Side-chain changes in a minibinder for a Bacillales effector binding protein

The starting design is a 63-residue minibinder that meets its target with two helices and the loop between them. The target is an integron-associated effector binding protein domain-containing protein from Bacillales. All structures and outcomes here are model predictions, with no experimental test behind them.

Target sequence: MAMERHPIRFDQVLTYQVEQRKEDWQEPFSRLESYILEQGVYQNGPVFFAFEPSAENPSTGLFTYYLPVNAPVEPDQGSGFGYVEHFHSGDALTMRQAEQEPDFDAAFKKVQDHAAREGIVIGDRYYCVLLRLYDDVIINLVVPLEGGRPE

Starting design: MLFFFFSKKEKREKALKELEKFAEDIKKNIENNKDFFKDYEEEYYLYLVEKAFERYLELIKKQ

The two are predicted to dock like this:
């Protein structure tokens, strides 16, 4: 299993930010589903999230969820929901991780070790991209390069 | 997955047109990221189209 370079880009992206424990990473998916139902918009790409751990307690931190949708939304301020017209990861390393991998930080460490071996300079952020395929979930880690440009 | 529409011909035609546009939007997103999706392009496309179609079916059942 090799690392590849597959940046991601999506237009019209609903966002949701929440401070929570890492073990609760699946909890916001139902809130995203409810929100798009109420707004009358549809998901047209995979949900993904970034995690920014707390310096004092790295088992918690700020999650930002991203969900591509078919039309713009205007979320209420202070609701935790937001909207970005254009999302682009920039140049990035991508690693497929099976659902049974229990720790996204451990997956990120594997990417860091690979990057170090290859002399690739990466940032300190990663995205977990969920490809729901009926009964399976495929998780790809997308790790932007430091100083990477979009495309 | 076949669905028959017996009533509200105008409503059905509008809904099918919306589903066609939505399917085109999904395909465009997959094409814009095709190296990322690679072996899963078709399967993921079908998943999202089916998800949208099931939501449509739920809406018409409430009428």
């Amino acid at each position: 299993m090799a690392m590849e370079r597959h940046p991601i880009r999506f237009d019209q992206v609903l966002t949701y930010q929440v401070e929570q424990r890492k073990e609760d990473w699946q909890e916001p998916f139902s809130r995203l589903e409810s929100y798009i139902l109420e707004q009358g918009v549809y998901q047209n790409g995979p949900v993904f999230f970034a995690f920014e751990p707390s310096a004092e307690n790295p088992s918690t931190g700020l999650f930002t969820y991203y969900l591509p949708v078919n039309a713009p939304v205007e979320p209420d301020q202070g609701s935790g929901f937001g909207y970005v017209e254009h999302f682009h990861s920039g140049d990035a390393l991508t690693m497929r991780q099976a659902e049974q991998e229990p720790d996204f930080d451990a997956a990120f460490k594997k990417v860091q070790d690979h990057a170090a071996r290859e002399g690739i300079v990466i940032g300190d952020r990663y995205y977990c991209v969920l490809l729901r395929l009926y009964d399976d979930v495929i998780i790809n880690l997308v790790v932007p390069l430091e100083g990477g440009r979009p495309e | 997955m076949l669905f028959f529409f017996f009533s509200k011909k105008e409503k059905r035609e509008k809904a099918l047109k919306e589903l066609e546009k939505f399917a085109e939007d999904i395909k465009k997103n997959i094409e814009n990221n095709k190296d990322f999706f690679k072996d899963y392009e078709e399967e993921y496309y079908l998943y999202l189209v089916e998800k949208a179609f099931e939501r449509y079916l739920e809406l018409i059942k409430k009428q």

The binder's first helix lies along the target loop running from Tyr42 to Pro46. Its connecting loop sets Phe36, Phe37 and Tyr40 against a largely hydrophobic patch that includes target Ile8, Val129, Leu131 and Leu133. Its second helix stretches from target Tyr134 across to Glu33 and Leu37. Each round changes the parent sequence, meaning the best design so far, and is judged against it.

Round 1. Asn29Gln, Glu50Gly and Arg55Lys come together. In the parent sequence, Asn29 hydrogen-bonds to the backbone and side chain of target Asn44 and touches Phe10. Glu50 hydrogen-bonds to target Tyr134, while Arg55 lies against target Leu37 and Tyr42 and bonds to the Val41 backbone. Put simply, the trio is predicted to make the binder stick far less tightly, and it is dropped. Gln29 loses the backbone bond and target Phe10, Gly50 makes no lasting contact, and Lys55 keeps only target Tyr42. Any of these losses could contribute.

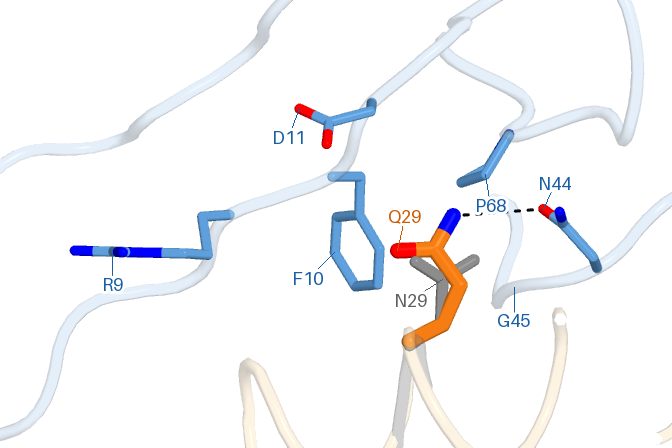
Asn29Gln near target Phe10 and Asn44, with the old side chain gray, the new one orange and target residues blue. Each close-up shows one of several predicted models, with close polar atoms joined by dashes; the text follows the consensus of the predictions, so the two can differ.

Round 2. Ile26Val removes a methyl group from a first-helix residue resting on target Asn44. With this change, affinity is expected to increase, and the design becomes the parent sequence. Val26 still rests on target Asn44, while binder Leu48 loses touch with target Gly45. The contacts do not explain the gain.

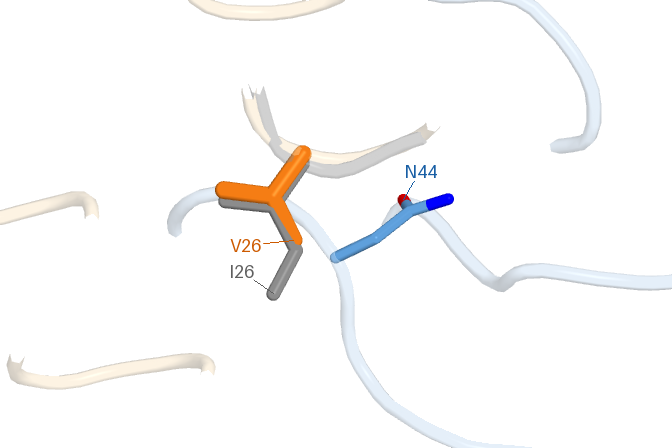
Ile26Val beside target Asn44.

Round 3. Phe22Ala removes a first-helix ring that spans target Tyr42, Gln43, Asn44 and Asn70. With alanine in place, the binder is predicted to bind much worse, so Phe22 stays. Ala22 reaches only target Tyr42. Small contacts appear elsewhere, but they apparently cannot replace the broad surface that the ring buries.

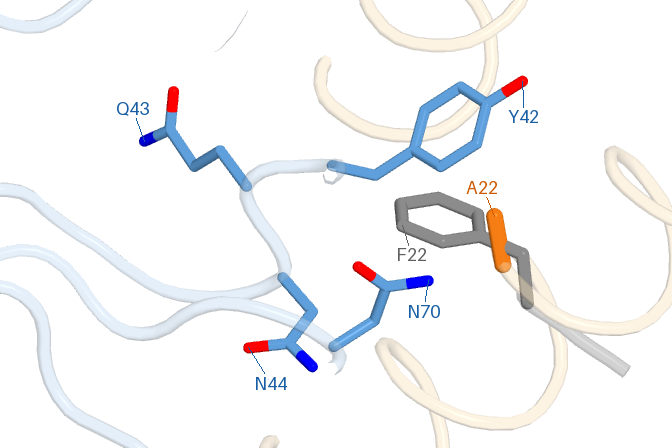
Phe22Ala with target Tyr42, Gln43, Asn44 and Asn70.

Round 4. Leu46Val shortens a second-helix residue that only grazes target Tyr134. The binder is expected to stick about as tightly as before, and the change is not kept. Val46 is just as marginal, suggesting that this position contributes little to the interface.

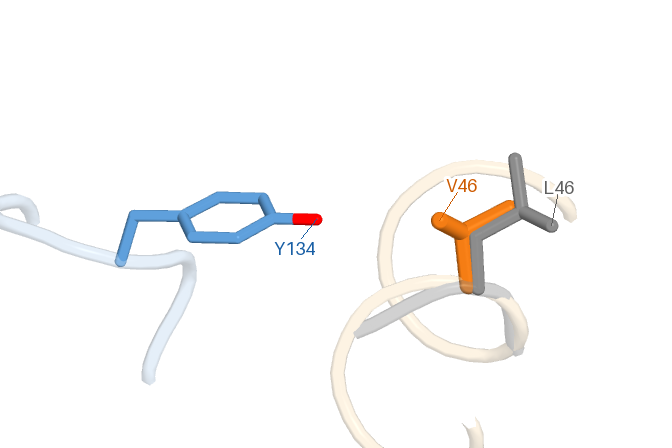
Leu46Val near target Tyr134.

Round 5. Asn32Met alters the end of the first helix, where asparagine hardly reaches target Arg9. Computed affinity stays about level, and the parent sequence stands. Met32 does settle against target Arg9, but a contact at the rim may bury too little to matter.

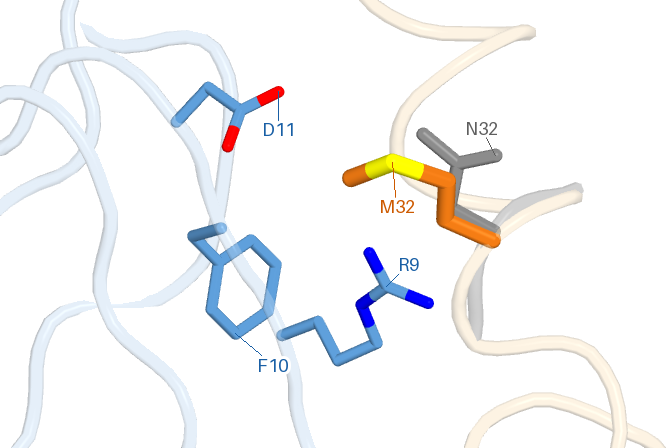
Asn32Met near target Arg9, Phe10 and Asp11.

Round 6. Asp25Gln, Glu43Lys and Leu48Met are combined. Binder Asp25 skims target Asn44 and Asn70, Glu43 leans on target Leu133, and Leu48 covers target Gln43 and Asn44. This version is predicted to bind about the same and is set aside. Gln25 gains hydrogen bonds to target Asn44 and the Asn70 backbone, Lys43 adds target Tyr134 and a salt bridge to Asp136, and Met48 keeps leucine's partners. However, binder Lys51 loses its salt bridge to target Glu33, and some packing disappears, so gains and losses may cancel.

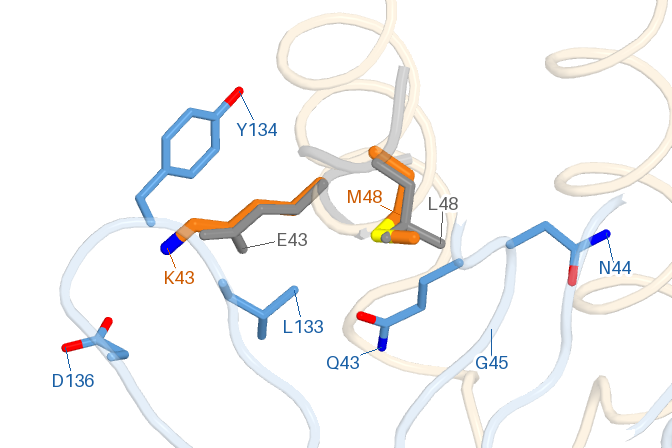
Leu48Met and Glu43Lys with target Gln43, Asn44, Leu133, Tyr134 and Asp136.

Round 7. Phe37Leu changes a loop residue nestled against target Phe10, Pro46 and Leu131. In short, the binder is predicted to stick less tightly, so phenylalanine stays. The leucine retains only target Leu131. It is hydrophobic too, but seems too small to span this patch.

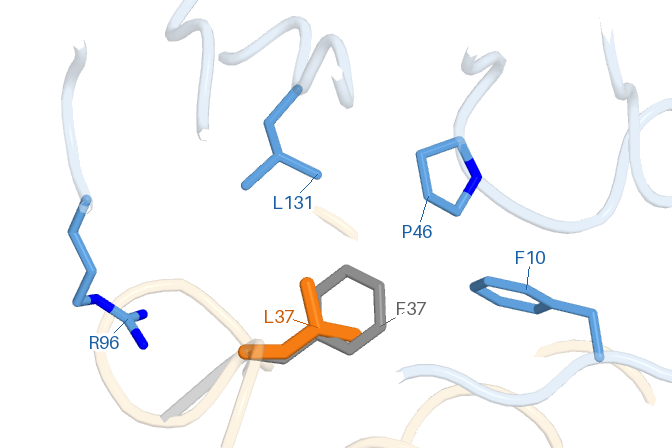
Phe37Leu with target Phe10, Pro46 and Leu131.

Round 8. Tyr44Phe, Leu48Met and Arg55Ile all fall in the second helix. Tyr44 sits on target Gly45, Pro46, Leu131 and Leu133, Leu48 on target Gln43 and Asn44, and Arg55 on target Leu37, Tyr42 and the Val41 backbone. Given these changes, affinity is expected to decrease, and none is kept. Phe44 and Met48 preserve the packing, but Ile55 touches only target Tyr42, and binder Lys51 loses its polar partners. The weakened polar network is a possible cause, though no single change can be blamed.

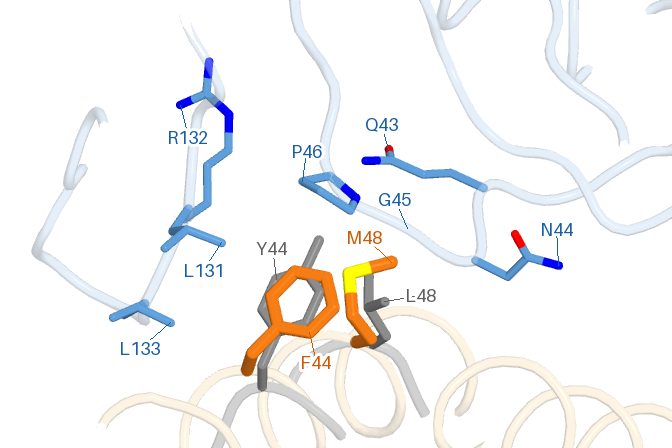
Tyr44Phe and Leu48Met with target Gln43 to Pro46, Leu131 and Leu133.

Round 9. Phe37Tyr, Tyr47Gln and Ala52Leu are made at once. Phe37 contacts target Phe10, Pro46 and Leu131, Tyr47 lies on target Arg132 and Tyr134, and Ala52 meets target Tyr42. The resulting binder is predicted to bind far worse and is discarded. It cannot be placed reliably on the target, so there are no new contacts to read. A buried hydroxyl, a lost ring or crowding at position 52 could each be responsible.

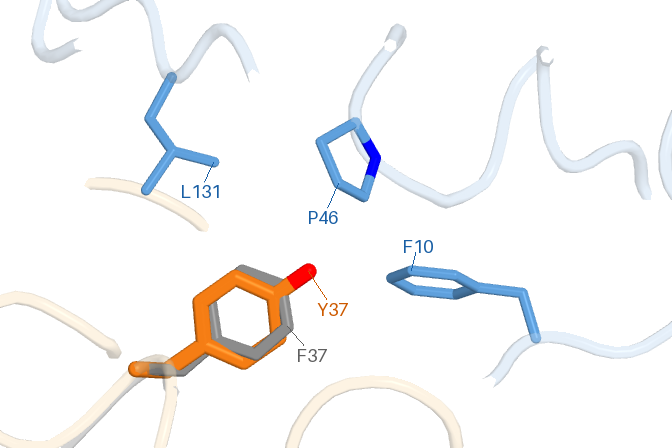
Phe37Tyr with target Phe10, Pro46 and Leu131.

Round 10. Arg55Gln removes the charge from the residue that lies on target Leu37 and Tyr42 and bonds to the Val41 backbone. The predicted grip is about the same as before, and Arg55 remains. Gln55 preserves all those contacts and adds target Ile36. Reach and a well-placed hydrogen-bond donor therefore seem to matter more than charge, consistent with the contacts that lysine and isoleucine lose.

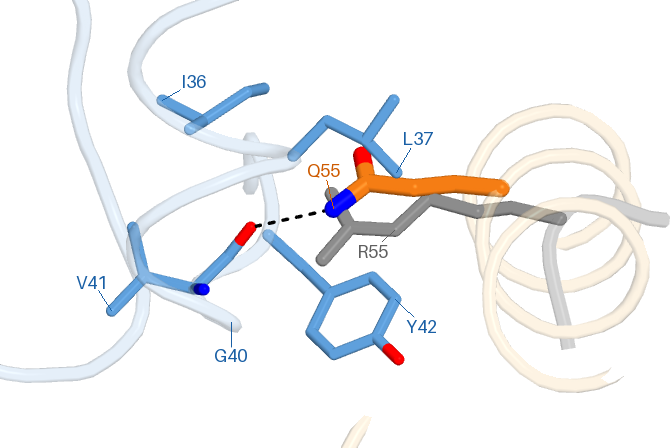
Arg55Gln with target Ile36, Leu37, Val41 and Tyr42.

Round 11. Asn29His joins Tyr44Phe and Arg55Gln. Asn29 bonds to target Asn44, Tyr44 covers target Gly45, Pro46, Leu131 and Leu133, and Arg55 holds the target around Val41. In this case computed affinity falls sharply, and the parent sequence is retained. His29 keeps asparagine's contacts and adds a bond to the target Asp11 backbone. Phe44 loses target Leu133, and binder Asp39 loses a salt bridge to target Arg96. Gln55 behaves as it does alone, so suspicion falls on the other two changes, although the contacts hardly explain so large a drop.

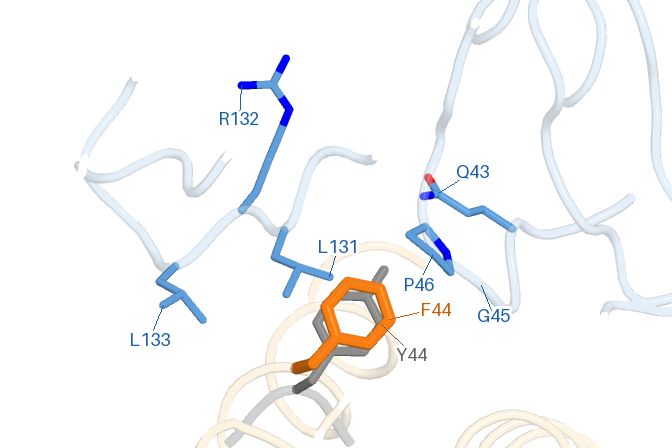
Tyr44Phe with target Gly45, Pro46, Leu131 and Leu133.

Round 12. Asn33Thr, Phe37Leu and Tyr44Leu alter the loop and second helix. Asn33 bonds to the target Arg9 backbone, while both rings rest on target Pro46 and Leu131. With these in place, modelled binding is much weaker, and all are dropped. No dependable bound arrangement emerges. Phe37Leu is already unfavorable alone, and removing a neighboring ring may hollow out the interface further.

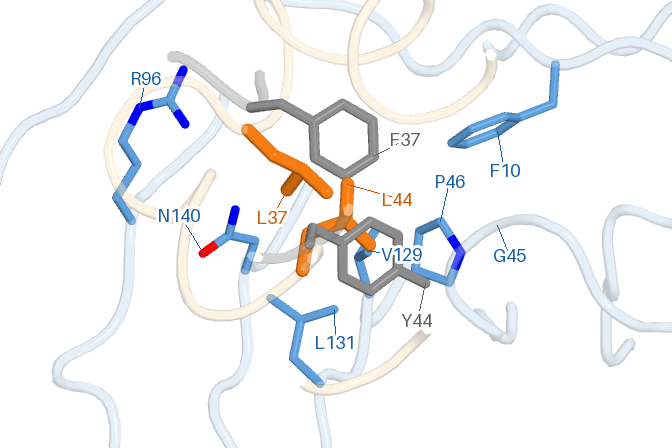
Tyr44Leu and Phe37Leu with target Phe10, Pro46 and Leu131.

Round 13. Asn29Phe, Glu43Asp and Glu50Arg replace residues that respectively bond to target Asn44, lean on target Leu133 and bond to target Tyr134. Put simply, the binder is expected to hold on far less tightly, so the set is rejected. Phe29 keeps target Phe10 but has no side-chain group to bond with Asn44, and Asp43 and Arg50 scarcely reach the target. Binder Asn33 also loses its contacts, perhaps displaced by the new ring, but the causes cannot be separated.

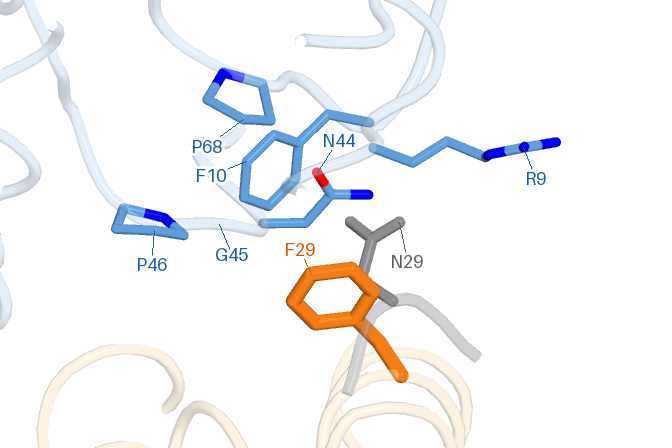
Asn29Phe with target Arg9, Phe10 and Asn44.

Round 14. Lys51Leu replaces a second-helix residue that forms a salt bridge with target Glu33 and a hydrogen bond with target Gln43. Affinity is expected to decrease, and Lys51 stays. Leu51 finds no stable partner, presumably because it lacks both the length and the charged tip that suit this polar spot.

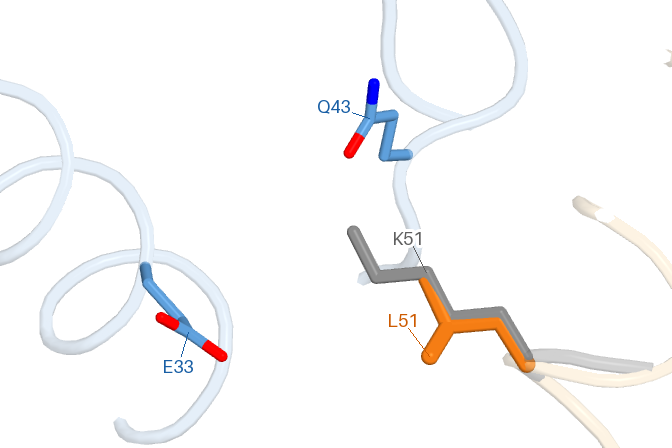
Lys51Leu with target Glu33 and Gln43.

Round 15. Val26Thr, Asn32Glu and Tyr44Phe are tried together. Val26 touches target Asn44, Asn32 brushes target Arg9, and Tyr44 sits over target Gly45, Pro46, Leu131 and Leu133. This binder is predicted to bind worse and is not carried forward. Each new residue keeps its predecessor's contacts, but binder Asn33, Phe36 and Phe37 all lose some packing. A small shift of the loop may be responsible, though its source is unclear.

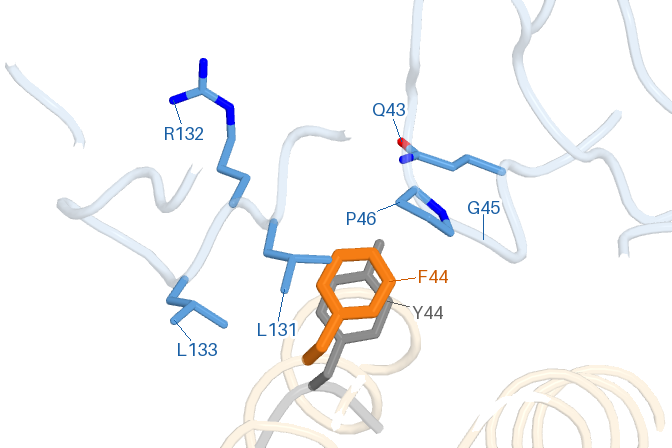
Tyr44Phe with target Gln43, Gly45, Pro46, Leu131 and Leu133.

Round 16. Glu43Trp puts a large ring system where glutamate leans on target Leu133. The prediction is a much looser hold, and the parent sequence is unchanged. Trp43 only skims target Leu133, while binder Phe37 loses target Phe10 and binder Asp39 loses target Arg96. The site seems to suit a long, flexible side chain better than a rigid, bulky one.

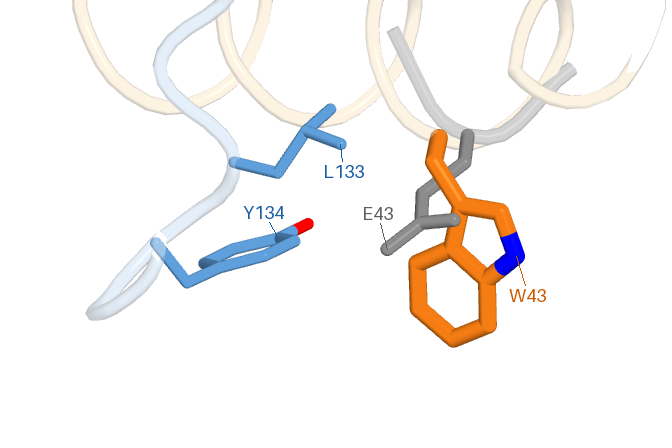
Glu43Trp near target Leu133 and Tyr134.

Round 17. Phe36Leu, Glu43Lys and Leu59Met are combined. Phe36 contacts target His6, Ile8, Thr94, Val129, Leu131 and Asn140, Glu43 touches target Leu133, and Leu59 grazes target Tyr42. With these changes, computed affinity increases, and this becomes the parent sequence. Leu36 fits against target Ile8, Phe10, Val129 and Asn140, and its backbone bonds to target Arg96 and Asn140. Lys43 adds target Tyr134, while Met59 remains marginal. Binder Lys38 trades its salt bridge with target Glu4 for a backbone bond to Arg96. The smaller leucine may let the loop sit closer, but its contribution is not isolated.

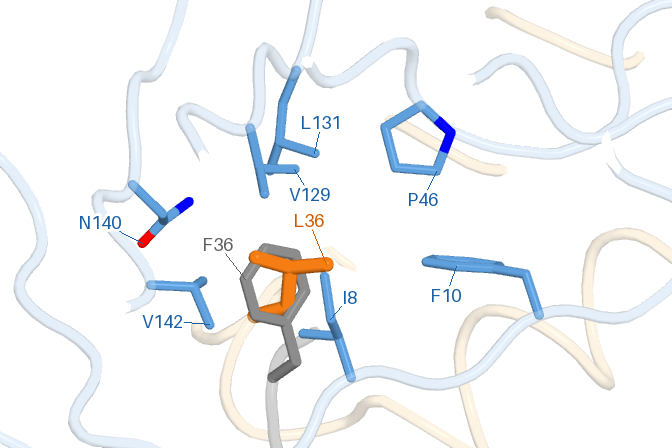
Phe36Leu with target Ile8, Phe10, Val129, Leu131 and Asn140.

Round 18. Asn29Tyr enlarges the residue that touches target Phe10 and bonds to target Asn44. With tyrosine in place, the binder is expected to bind far worse, so Asn29 stays. Tyr29 presses on target Phe10 and Asn44 and bonds to the Asp11 backbone, but the hydrogen bonds to Asn44 vanish. Since histidine keeps those bonds and its design also fares badly, compact size probably matters along with polarity.

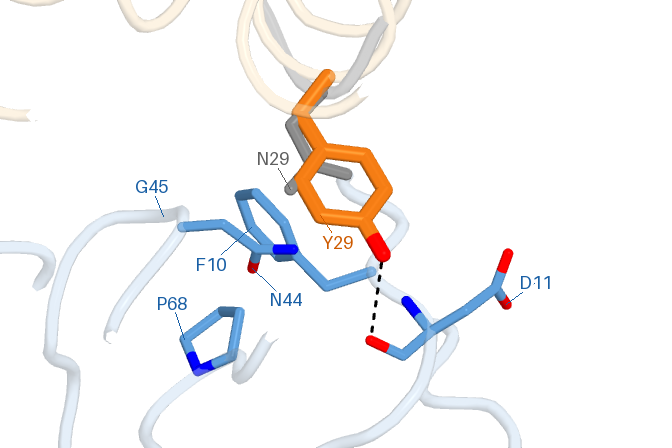
Asn29Tyr with target Phe10, Asp11 and Asn44.

The best design comes from round 17 and carries Ile26Val, Phe36Leu, Glu43Lys and Leu59Met. It is predicted to bind far better than the starting design, with a confidently modelled interface.

Final design: MLFFFFSKKEKREKALKELEKFAEDVKKNIENNKDLFKDYEEKYYLYLVEKAFERYLEMIKKQ

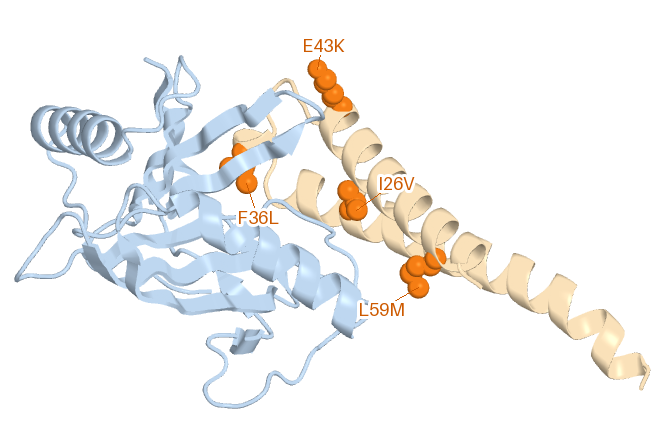
The final complex, with the target pale blue, the binder pale orange and side chains that differ from the start as orange spheres.

The predictions favor a binder that covers the target's Tyr42 to Pro46 loop and the hydrophobic patch beside it. Broad rings suit binder positions 22 and 37, with Phe22 over target Tyr42 to Asn44 and Phe37 on target Pro46 and Leu131. Tyr44 is the safer choice in the second helix: every design replacing it fares worse, though always alongside other changes. Valine is preferred to isoleucine at position 26, and leucine at 36 belongs to the best combination.

Around that core, the predictions favor compact Asn29 bonding to target Asn44, and a long, positive Lys51 facing target Glu33 and Gln43. Position 55 accepts arginine or glutamine, either of which reaches the target Val41 backbone, and position 43 accepts flexible lysine or glutamate. Positions 32 and 46 show little to gain. The changes to avoid are shrinking the rings at 22 and 37, adding bulky rings at 29 or 43, and making position 51 hydrophobic.